# Reading an antibody interface on a spore cortex-lytic enzyme

The target is a spore cortex-lytic enzyme from Eubacteriales, possibly just one domain of it, and the binder is an antibody Fv. Every structure and binding effect described here is computed, and however plausible, none has been measured.

Target sequence: MGPQTLKALGLTGGAPPSTGDLDIQLLAKVISAESRDEPYVGQVAVGAVIMNRIEHPSFPNTLPGVVYQPGAFTCMDDGQIDQPIADSCYRAAADALAGVDPSGGAVYYYNPETATNKWIRGLPIIKTIGKHVFCSAS

Starting design: VH: QVQLQESGPGLVKPSQTLSLTCTVSGYSVSSNAAWNWIRQHPGKGLEWIGYIYYGDVTHYNPSLKSRVTISRDTSKNQFSLKLSSVTAADTAVYYCARDRLSEDYWGQGTLVTVSS VL: DVVMTQSPLSLPVTLGQPASISCRSSQSLVDDDGKTLLEWFQQRPGQSPRLLIYGASNRASGVPDRFSGSGSGTDFTLKISRVEAEDVGVYYCYQNLDLPLTFGQGTKLEIK

Here is the predicted structure of the unmutated complex.
Amino acid sequence: MGPQTLKALGLTGGAPPSTGDLDIQLLAKVISAESRDEPYVGQVAVGAVIMNRIEHPSFPNTLPGVVYQPGAFTCMDDGQIDQPIADSCYRAAADALAGVDPSGGAVYYYNPETATNKWIRGLPIIKTIGKHVFCSAS
Amino acid sequence: QVQLQESGPGLVKPSQTLSLTCTVSGYSVSSNAAWNWIRQHPGKGLEWIGYIYYGDVTHYNPSLKSRVTISRDTSKNQFSLKLSSVTAADTAVYYCARDRLSEDYWGQGTLVTVSS
Amino acid sequence: DVVMTQSPLSLPVTLGQPASISCRSSQSLVDDDGKTLLEWFQQRPGQSPRLLIYGASNRASGVPDRFSGSGSGTDFTLKISRVEAEDVGVYYCYQNLDLPLTFGQGTKLEIK
């Protein structure tokens, strides 16, 4: 199911899917702001974390709800969300929306060189991709 | 049961390097926990020195950063503190401690005196 | 640096009476995920510190229910509902949000 198929479903006025062209744009923005300098598989993994949160009972159940959750992504606070979207991050958003999940089901990630608080450092580690450590909730 | 035990010289001369080792049992030092060094000056409160974390990432108190090295030896299940160029102001009880989520475990503490 | 300020620094208490210790941080201890990174430690005479409370209000394993923590943001309180002889010692608040990790000055609880 490619972006044009999702666009057609969302734009034709039928029951809108939870993933439309607006969802791809928003997800790509966040992936780019959070991981544009990461390897591609790490960009997909960031997107997958966001998608995994939508399905997790401890998080909002819509993409905008997860993305705009206060404090959830530093890019909302530091202006990175307003930067141009890297081309690879559009592809990573499409892969994450299609269910590709290199993170192993993670709902958190952090860079251990910069994120130092005890709570996130104590979460079960699934794997490291690039600079990010991907974690389960508990 | 996780247990931590500090070891090292109790007396160190000024300008030398203070070197302490924490031996860990009941848990792997390579696990995803922060392995801390903390000190307590005589009659005073606690001061965080630094920790070593997953992937050998280290963080040090800026007041000590240029003098501190924390490392670990997974083959002996130990982590260590080196504090260079010590003065009498470095006299303290030194603790090693593991923290992770809701679990903190501390060693017994070892007094290190810096004196001629 | 996040400055942790405790009050009082000395707390004489009659056995069986409540005790309350205040801690204030120079900045919010709430992280980006809404978790509060405030802990309380007990140091009995001649012993190493022991975790009592994490996340401002959650008792660590094995801690009696007479200990409770409350507060949010920058203002926190440790309460002991009925002080027992074994509660003598120094209590520290501690923030584990931002480096350097910092402790309060300590509050010495004594039986009067």
């Amino acid at each position: 199911m490619g972006p044009q198929t999702l666009k057609a479903l969302g734009l034709t006025g039928g029951a809108p899917p939870s993933t439309g062209d607006l969802d791809i744009q928003l997800l790509a923005k966040v992936i780019s702001a959070e991981s544009r300098d990461e390897p591609y598989v790490g960009q997909v993994a960031v997107g997958a974390v966001i998608m995994n949160r939508i399905e997790h009972p401890s998080f909002p159940n819509t993409l905008p709800g997860v993305v705009y959750q206060p404090g959830a992504f530093t890019c909302m606070d530091d202006g990175q969300i307003d930067q141009p979207i890297a081309d690879s991050c559009y592809r990573a958003a499409a892969d994450a929306l299609a269910g590709v999940d290199p993170s192993g089901g993670a709902v958190y990630y952090y860079n251990p060189e910069t994120a130092t608080n005890k709570w996130i450092r104590g979460l079960p580690i699934i794997k490291t991709i690039g600079k990010h450590v991907f974690c389960s909730a508990s | 049961q996780v247990q931590l035990q500090e070891s090292g010289p109790g007396l160190v001369k000024p300008s030398q390097t203070l070197s302490l080792t924490c031996t860990v049992s009941g848990y792997s030092v390579s696990s995803n926990a922060a392995w801390n060094w903390i000190r307590q000056h005589p009659g005073k409160g606690l001061e965080w020195i630094g920790y070593i974390y997953y992937g050998d990432v280290t963080h040090y108190n800026p007041s000590l950063k240029s003098r501190v090295t924390i490392s670990r030896d997974t083959s002996k299940n130990q982590f260590s503190l080196k504090l260079s160029s010590v003065t009498a102001a470095d006299t303290a009880v030194y603790y090693c401690a593991r923290d992770r989520l809701s679990e903190d475990y501390w060693g017994q503490g070892t007094l290190v005196t810096v004196s001629s | 640096d996040v400055v942790m300020t405790q009050s009082p620094l000395s707390l004489p208490v009659t056995l069986g009476q409540p005790a309350s210790i205040s801690c204030r941080s120079s900045q919010s201890l709430v992280d980006d995920d809404g978790k509060t990174l405030l802990e309380w430690f007990q140091q009995r005479p001649g012993q190493s510190p022991r975790l009592l409370i994490y996340g401002a209000s959650n008792r660590a394993s094995g801690v009696p229910d007479r200990f409770s923590g409350s507060g949010s943001g920058t203002d926190f309180t440790l309460k002991i509902s009925r002080v027992e002889a074994e509660d003598v010692g120094v209590y520290y608040c501690y923030q584990n949000l931002d480096l350097p990790l910092t402790f309060g000055q300590g509050t010495k609880l004594e039986i009067k």

Antibody residues carry H: for the heavy chain or L: for the light chain, and target residues have no prefix. Numbering runs sequentially along each chain and follows no antibody scheme.

The starting Fv sits over a helical stretch of the target, Lys118 to Arg121. H:Asp104 and L:Glu39 form salt bridges with Lys118, and H:Asp99 forms one with Arg121. CDR-L1 lies against Trp119, while CDR-L3 runs past Thr116 and Asn117. CDR-H2 covers the neighbouring surface, with H:Tyr53 on Tyr110, Pro112 and Arg121, and H:Tyr54 on Ile125 and Val133.

## Round 1

With H:Arg100 to Glu, L:Asp31 to Asn and L:Asp32 to Asn in place, the target is predicted to be engaged better than by the starting design.

In CDR-H3, the arginine only grazed Lys118 and Gly122, whereas the glutamate makes a backbone hydrogen bond to Lys118. Trading a positive charge for a negative one plausibly suits this basic patch. In CDR-L1, L:Asp31 merely brushed Asn117 and Trp119, but its amide replacement rests on Asn117 and hydrogen-bonds to it. L:Asn32 stays against Gly71. The credit cannot be divided, and all three substitutions enter the running best.

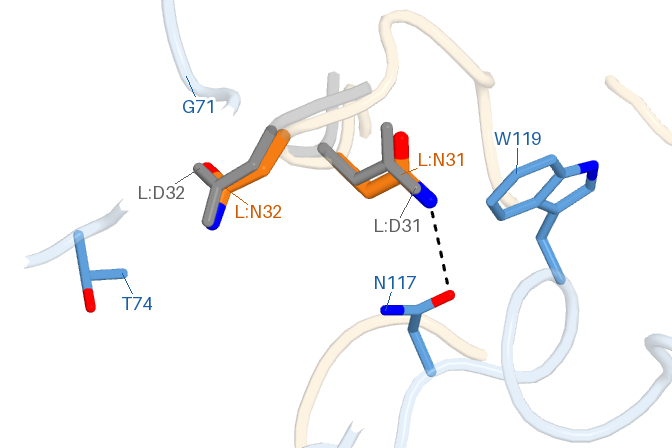
L:Asp31 to Asn and L:Asp32 to Asn near Gly71, Thr74, Asn117 and Trp119, with old side chains in gray, new ones in orange and target residues in blue. These views use one predicted model apiece and draw its polar contacts as dashes; the discussion ignores those that don't recur across predictions.

## Round 2

Predicted engagement by the H:Asp99 to Arg variant falls far below that of the running best.

This CDR-H3 aspartate lies against Lys118 and pairs with Arg121. The variant cannot be placed with confidence, but the likely trouble is that a long, positive side chain removes the salt bridge and faces two like charges. The aspartate stays.

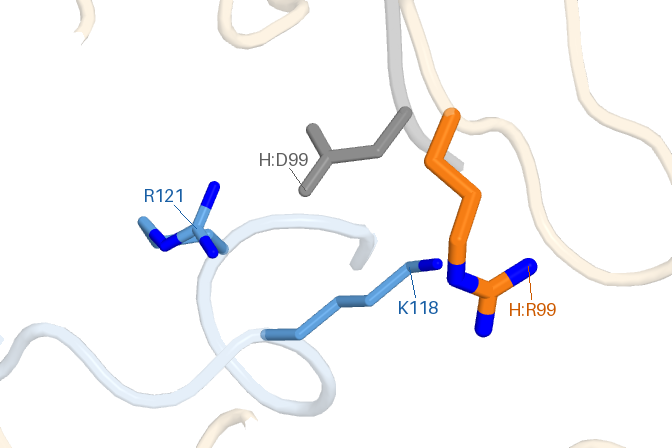
H:Asp99 to Arg, laid onto the earlier design's pose beside Lys118 and Arg121.

## Round 3

Relative to the running best, L:Asn96 to Gly greatly weakens the modelled association.

From CDR-L3, the asparagine leans on Lys118, shares a backbone-to-backbone hydrogen bond with it, and also hydrogen-bonds to Arg121. No reliable pose emerges for the variant. Glycine could in principle keep the backbone bond, so I suspect the side chain is needed for packing or to steady the loop. The asparagine is retained.

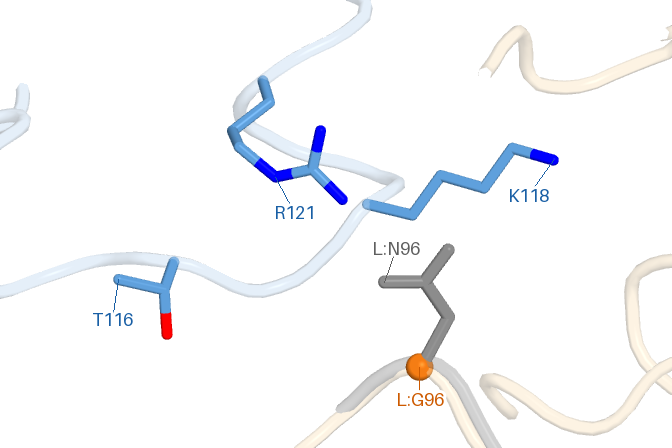
L:Asn96 to Gly, laid onto the earlier design's pose with Thr116, Lys118 and Arg121.

## Round 4

With H:Tyr54 to Asp in place, the target is expected to be engaged far worse than by the running best.

The CDR-H2 tyrosine covers Ile125 and Val133 and, in the running best, hydrogen-bonds to Thr128. The variant's placement is uncertain. A short carboxylate is probably a poor substitute for a ring here, since it is costly to strip of water against greasy side chains. The substitution is dropped.

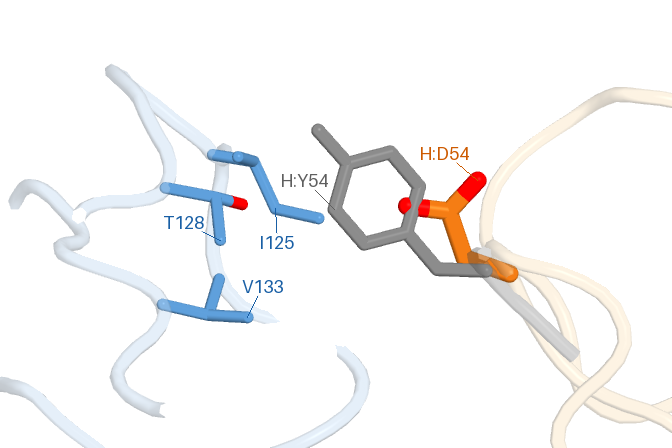
H:Tyr54 to Asp, with Ile125, Thr128 and Val133.

## Round 5

Computed engagement by the L:Leu101 to Tyr variant rises above that of the running best.

The leucine in CDR-L3 had no consistent contact with the target. Tyrosine reaches farther and carries a hydroxyl, and it hydrogen-bonds to both Arg121 and the backbone of Thr116. L:Asn96 gives up its own bond to Arg121, apparently an affordable exchange. This substitution comes alone, so it earns the credit and is carried forward.

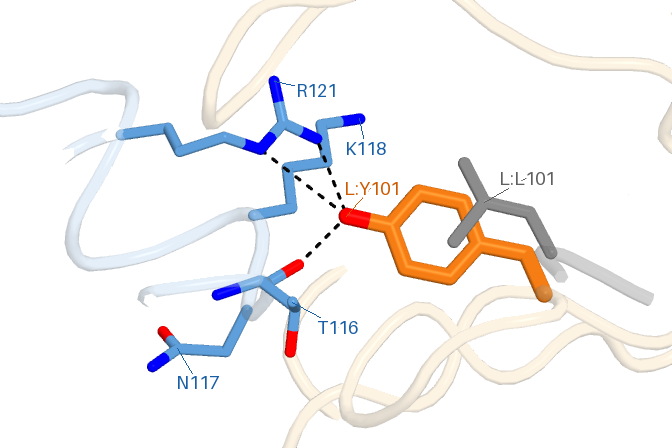
L:Leu101 to Tyr, with Thr116, Asn117, Lys118 and Arg121.

## Round 6

Relative to the running best, H:Ala34 to Leu, H:Tyr54 to Ser, H:Asp104 to Glu and L:Glu39 to Thr together weaken the predicted association severely.

There is no trustworthy pose to inspect, and several causes are possible. Threonine cannot make the salt bridge from L:Glu39 to Lys118, and a longer acid at H:104 may disturb the other bridge to that lysine. Serine takes the ring off Ile125 and Val133. Leucine adds bulk in CDR-H1, where alanine just reached Arg121. None is kept.

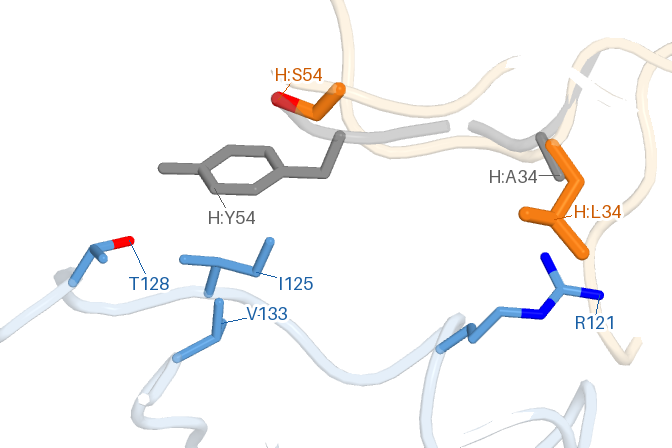
H:Tyr54 to Ser and H:Ala34 to Leu, laid onto the earlier design's pose with Arg121, Ile125, Thr128 and Val133.

## Round 7

With H:Glu103 to Asp, L:Asp33 to Glu, L:Leu97 to Met and L:Asp98 to Glu in place, the target is predicted to be engaged about as well as by the running best.

These conservative changes lie mostly at the rim. In CDR-L1, L:Glu33 rests on Tyr108 and Trp119 just as the aspartate did. In CDR-L3, L:Met97 skims Thr116 and Asn117 like the leucine, and the longer acid at L:98 just reaches Thr116. The shorter acid at H:103 loses a faint touch on Lys118, while H:Leu101 settles against that lysine. The running best is unchanged.

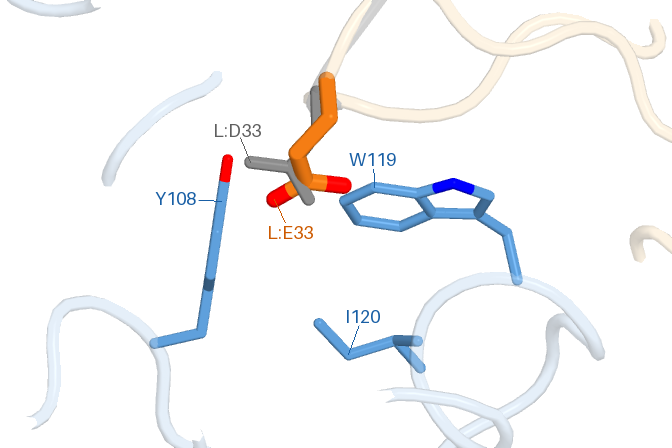
L:Asp33 to Glu, with Tyr108, Trp119 and Ile120.

## Round 8

Modelled engagement by the variant carrying H:Asp99 to Trp, L:Asn32 to Gln and L:Asp98 to Ser drops far below that of the running best.

The light-chain changes look quiet: L:Gln32 still lies on Gly71, and L:98 has no lasting contact either way. The tryptophan, however, forfeits the Arg121 salt bridge and only grazes Lys118, and H:Leu101 comes off Gly122. Given round 2, losing the aspartate is the likeliest cause, though it is not isolated here. The set is discarded.

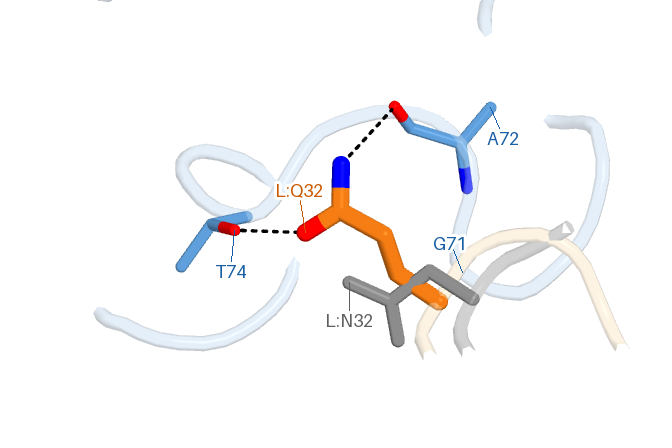
L:Asn32 to Gln, with Gly71, Ala72 and Thr74.

## Round 9

Relative to the running best, H:Asp104 to Thr, L:Asn96 to Asp and L:Tyr101 to Phe weaken the expected association.

At H:104, the salt bridge to Lys118 becomes a hydrogen bond, although H:Asp99 now pairs with that lysine. L:Asp96 preserves the asparagine's packing and backbone bond. Phenylalanine, lacking the hydroxyl, loses the hydrogen bonds to Thr116 and Arg121, which suggests the tyrosine offers more than bulk. Elsewhere, H:Tyr54 loses its bond to Thr128, and packing on Gly122 and Asn117 loosens. The blame may be shared, and nothing carries forward.

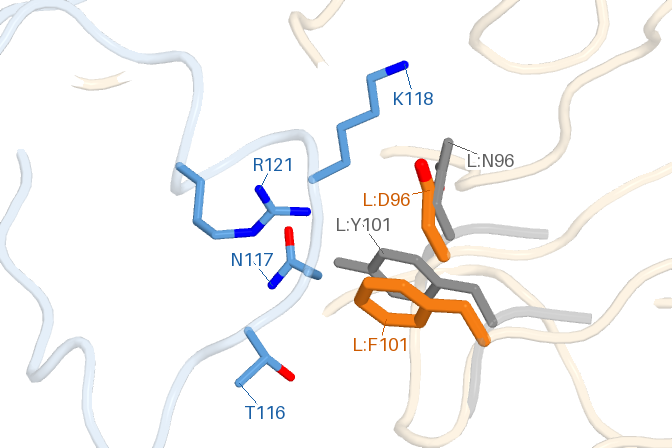
L:Asn96 to Asp and L:Tyr101 to Phe, with Thr116, Asn117, Lys118 and Arg121.

## Round 10

With H:Tyr51 to Pro, H:Tyr53 to Arg and H:Leu101 to Met in place, the target is computed to be engaged worse than by the running best.

Both CDR-H2 tyrosines lay against Arg121, and the proline hardly reaches it. H:Arg53 keeps the hydrogen bonds to Tyr110 and the Arg121 backbone, but stops packing on Tyr110 and Pro112 and brings a positive charge close to Arg121. H:Asp99 switches its salt bridge from Arg121 to Lys118. The methionine holds Trp119 but not Gly122. New hydrogen bonds from H:His59 and L:Tyr101 apparently fail to compensate, and the running best stands.

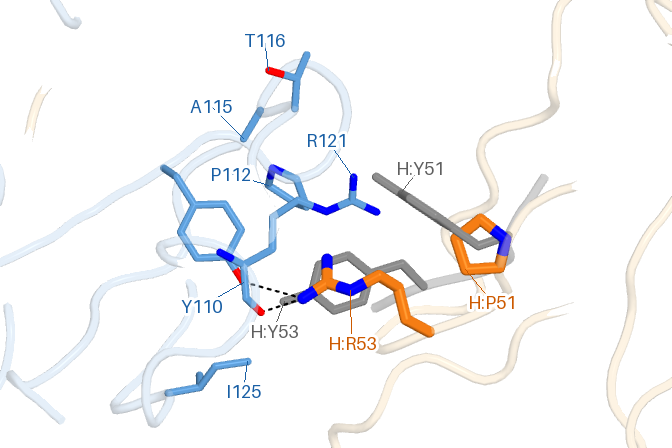
H:Tyr53 to Arg and H:Tyr51 to Pro, with Tyr110, Pro112, Ala115, Thr116, Arg121 and Ile125.

## Round 11

Predicted engagement by the variant with H:Tyr53 to Gly, H:Leu101 to Tyr, L:Lys35 to Gln and L:Leu37 to Phe wanes sharply against the running best.

Glycine gives up everything H:Tyr53 did at Tyr110, Pro112 and Arg121. The other new side chains all still lie on Trp119, but H:Tyr101 misses Gly122 and L:Phe37 shifts from Lys118 to Asn117. L:Asn31 lets go of Asn117, and L:Asn96 loses its backbone bond to Lys118. Both the missing ring and crowding in CDR-L1 could contribute. None of these is adopted.

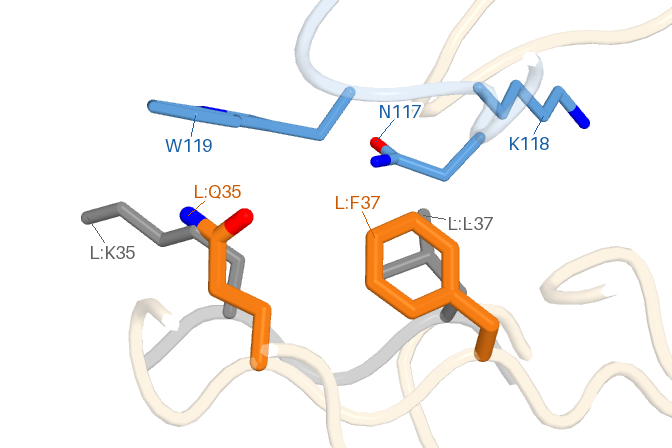
L:Leu37 to Phe and L:Lys35 to Gln, with Asn117, Lys118 and Trp119.

## Round 12

Relative to the running best, H:Asn32 to Gly leaves the modelled association essentially unaltered.

The CDR-H1 asparagine rested on Ile125, whereas glycine only brushes Ile125 and Arg121. The bond from H:Tyr54 to Thr128 also disappears, so neither contact seems essential here. The running best keeps its asparagine.

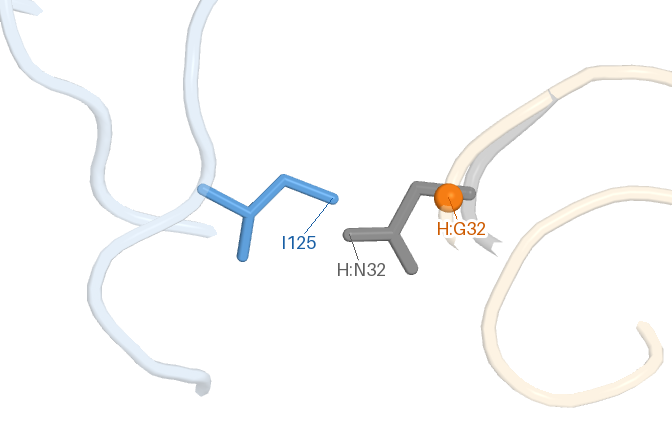
H:Asn32 to Gly, beside Ile125.

## Round 13

With H:Asn32 to Leu, H:His59 to Lys and H:Leu101 to Thr in place, the target is expected to be engaged worse than by the running best.

H:Leu32 lies on Ile125 much as the asparagine did. In CDR-H2, the histidine bonded to the Pro112 backbone and rested on Glu113. Lysine keeps only a bond to the Glu113 backbone, with no salt bridge despite the opposite charges. The smaller threonine leaves Trp119 and just skims Lys118 and Gly122. Thinner packing may explain the decline, and the set is left behind.

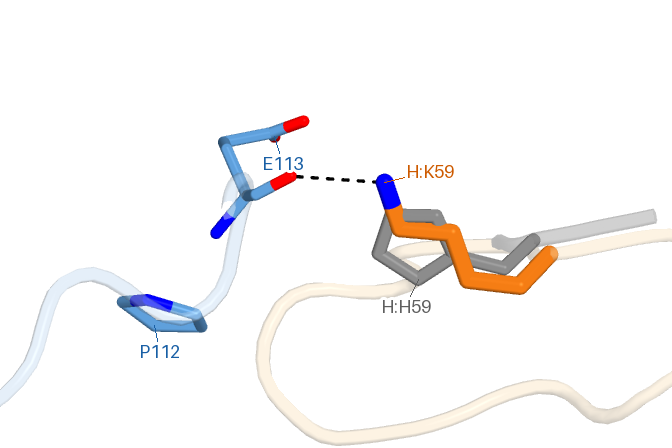
H:His59 to Lys, with Pro112 and Glu113.

## Round 14

Computed engagement by the variant carrying H:Asn32 to Gly, H:Tyr54 to His, H:Ser102 to Pro and L:Leu99 to Val strengthens over the running best.

Histidine keeps a ring on Ile125 and the hydrogen bond to Thr128, though it no longer reaches Val133. L:Val99 sits on Thr116 as the leucine did, and H:Gly32, neutral on its own earlier, again only brushes the surface. H:102 has no steady contact before or after, but proline may reshape or stiffen CDR-H3: H:Leu101 moves from Trp119 and Gly122 onto Lys118, and H:Glu100 loses its backbone bond. The contacts do not really explain the gain, and no one substitution can claim it. All four are kept.

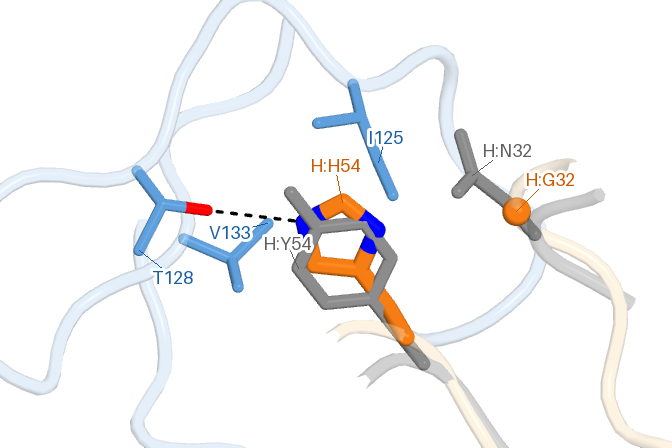
H:Tyr54 to His and H:Asn32 to Gly, with Ile125, Thr128 and Val133.

## The resulting design

The best design overall combines the substitutions of rounds 1, 5 and 14. It is predicted to bind far better than the start, with a confidently modelled interface.

Final design: VH: QVQLQESGPGLVKPSQTLSLTCTVSGYSVSSGAAWNWIRQHPGKGLEWIGYIYHGDVTHYNPSLKSRVTISRDTSKNQFSLKLSSVTAADTAVYYCARDELPEDYWGQGTLVTVSS VL: DVVMTQSPLSLPVTLGQPASISCRSSQSLVNNDGKTLLEWFQQRPGQSPRLLIYGASNRASGVPDRFSGSGSGTDFTLKISRVEAEDVGVYYCYQNLDVPYTFGQGTKLEIK

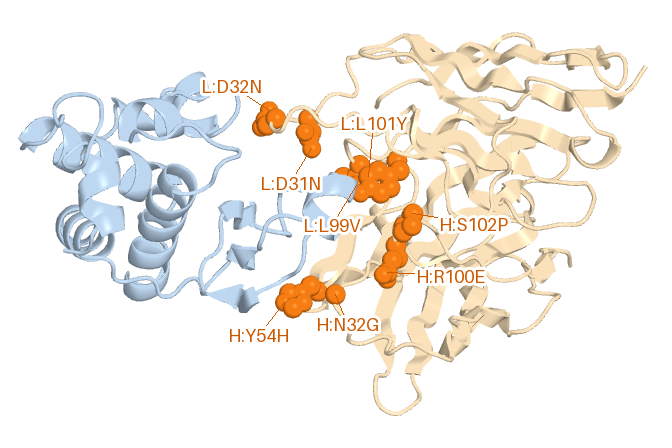
The whole final complex, with the target in pale blue, the binder in pale orange and the side chains that differ from the start as orange spheres.

## What this target wants

The predictions favor a binder built around Lys118 and Arg121, with acids at H:99, H:104 and L:39 to meet their charges. The evidence is strongest for H:Asp99, since the other two were changed only in groups. CDR-L3 does best with asparagine at L:96, holding the Lys118 backbone, and tyrosine at L:101, linking Thr116 to Arg121.

Around that core, the models favor tyrosines at H:51 and H:53 against Arg121, a ring with a polar group at H:54 over Ile125, and histidine at H:59 beside Pro112 and Glu113. The best design also has an amide at L:31 for Asn117, with L:Asp33, L:Lys35 and L:Leu37 on Trp119. There appears to be latitude at H:32, and room for conservative swaps at H:103, L:33, L:97 and L:98.

The predictions argue against positive charge next to Arg121, bulk in place of H:Asp99, glycine at L:96, and small side chains in place of the CDR-H2 rings.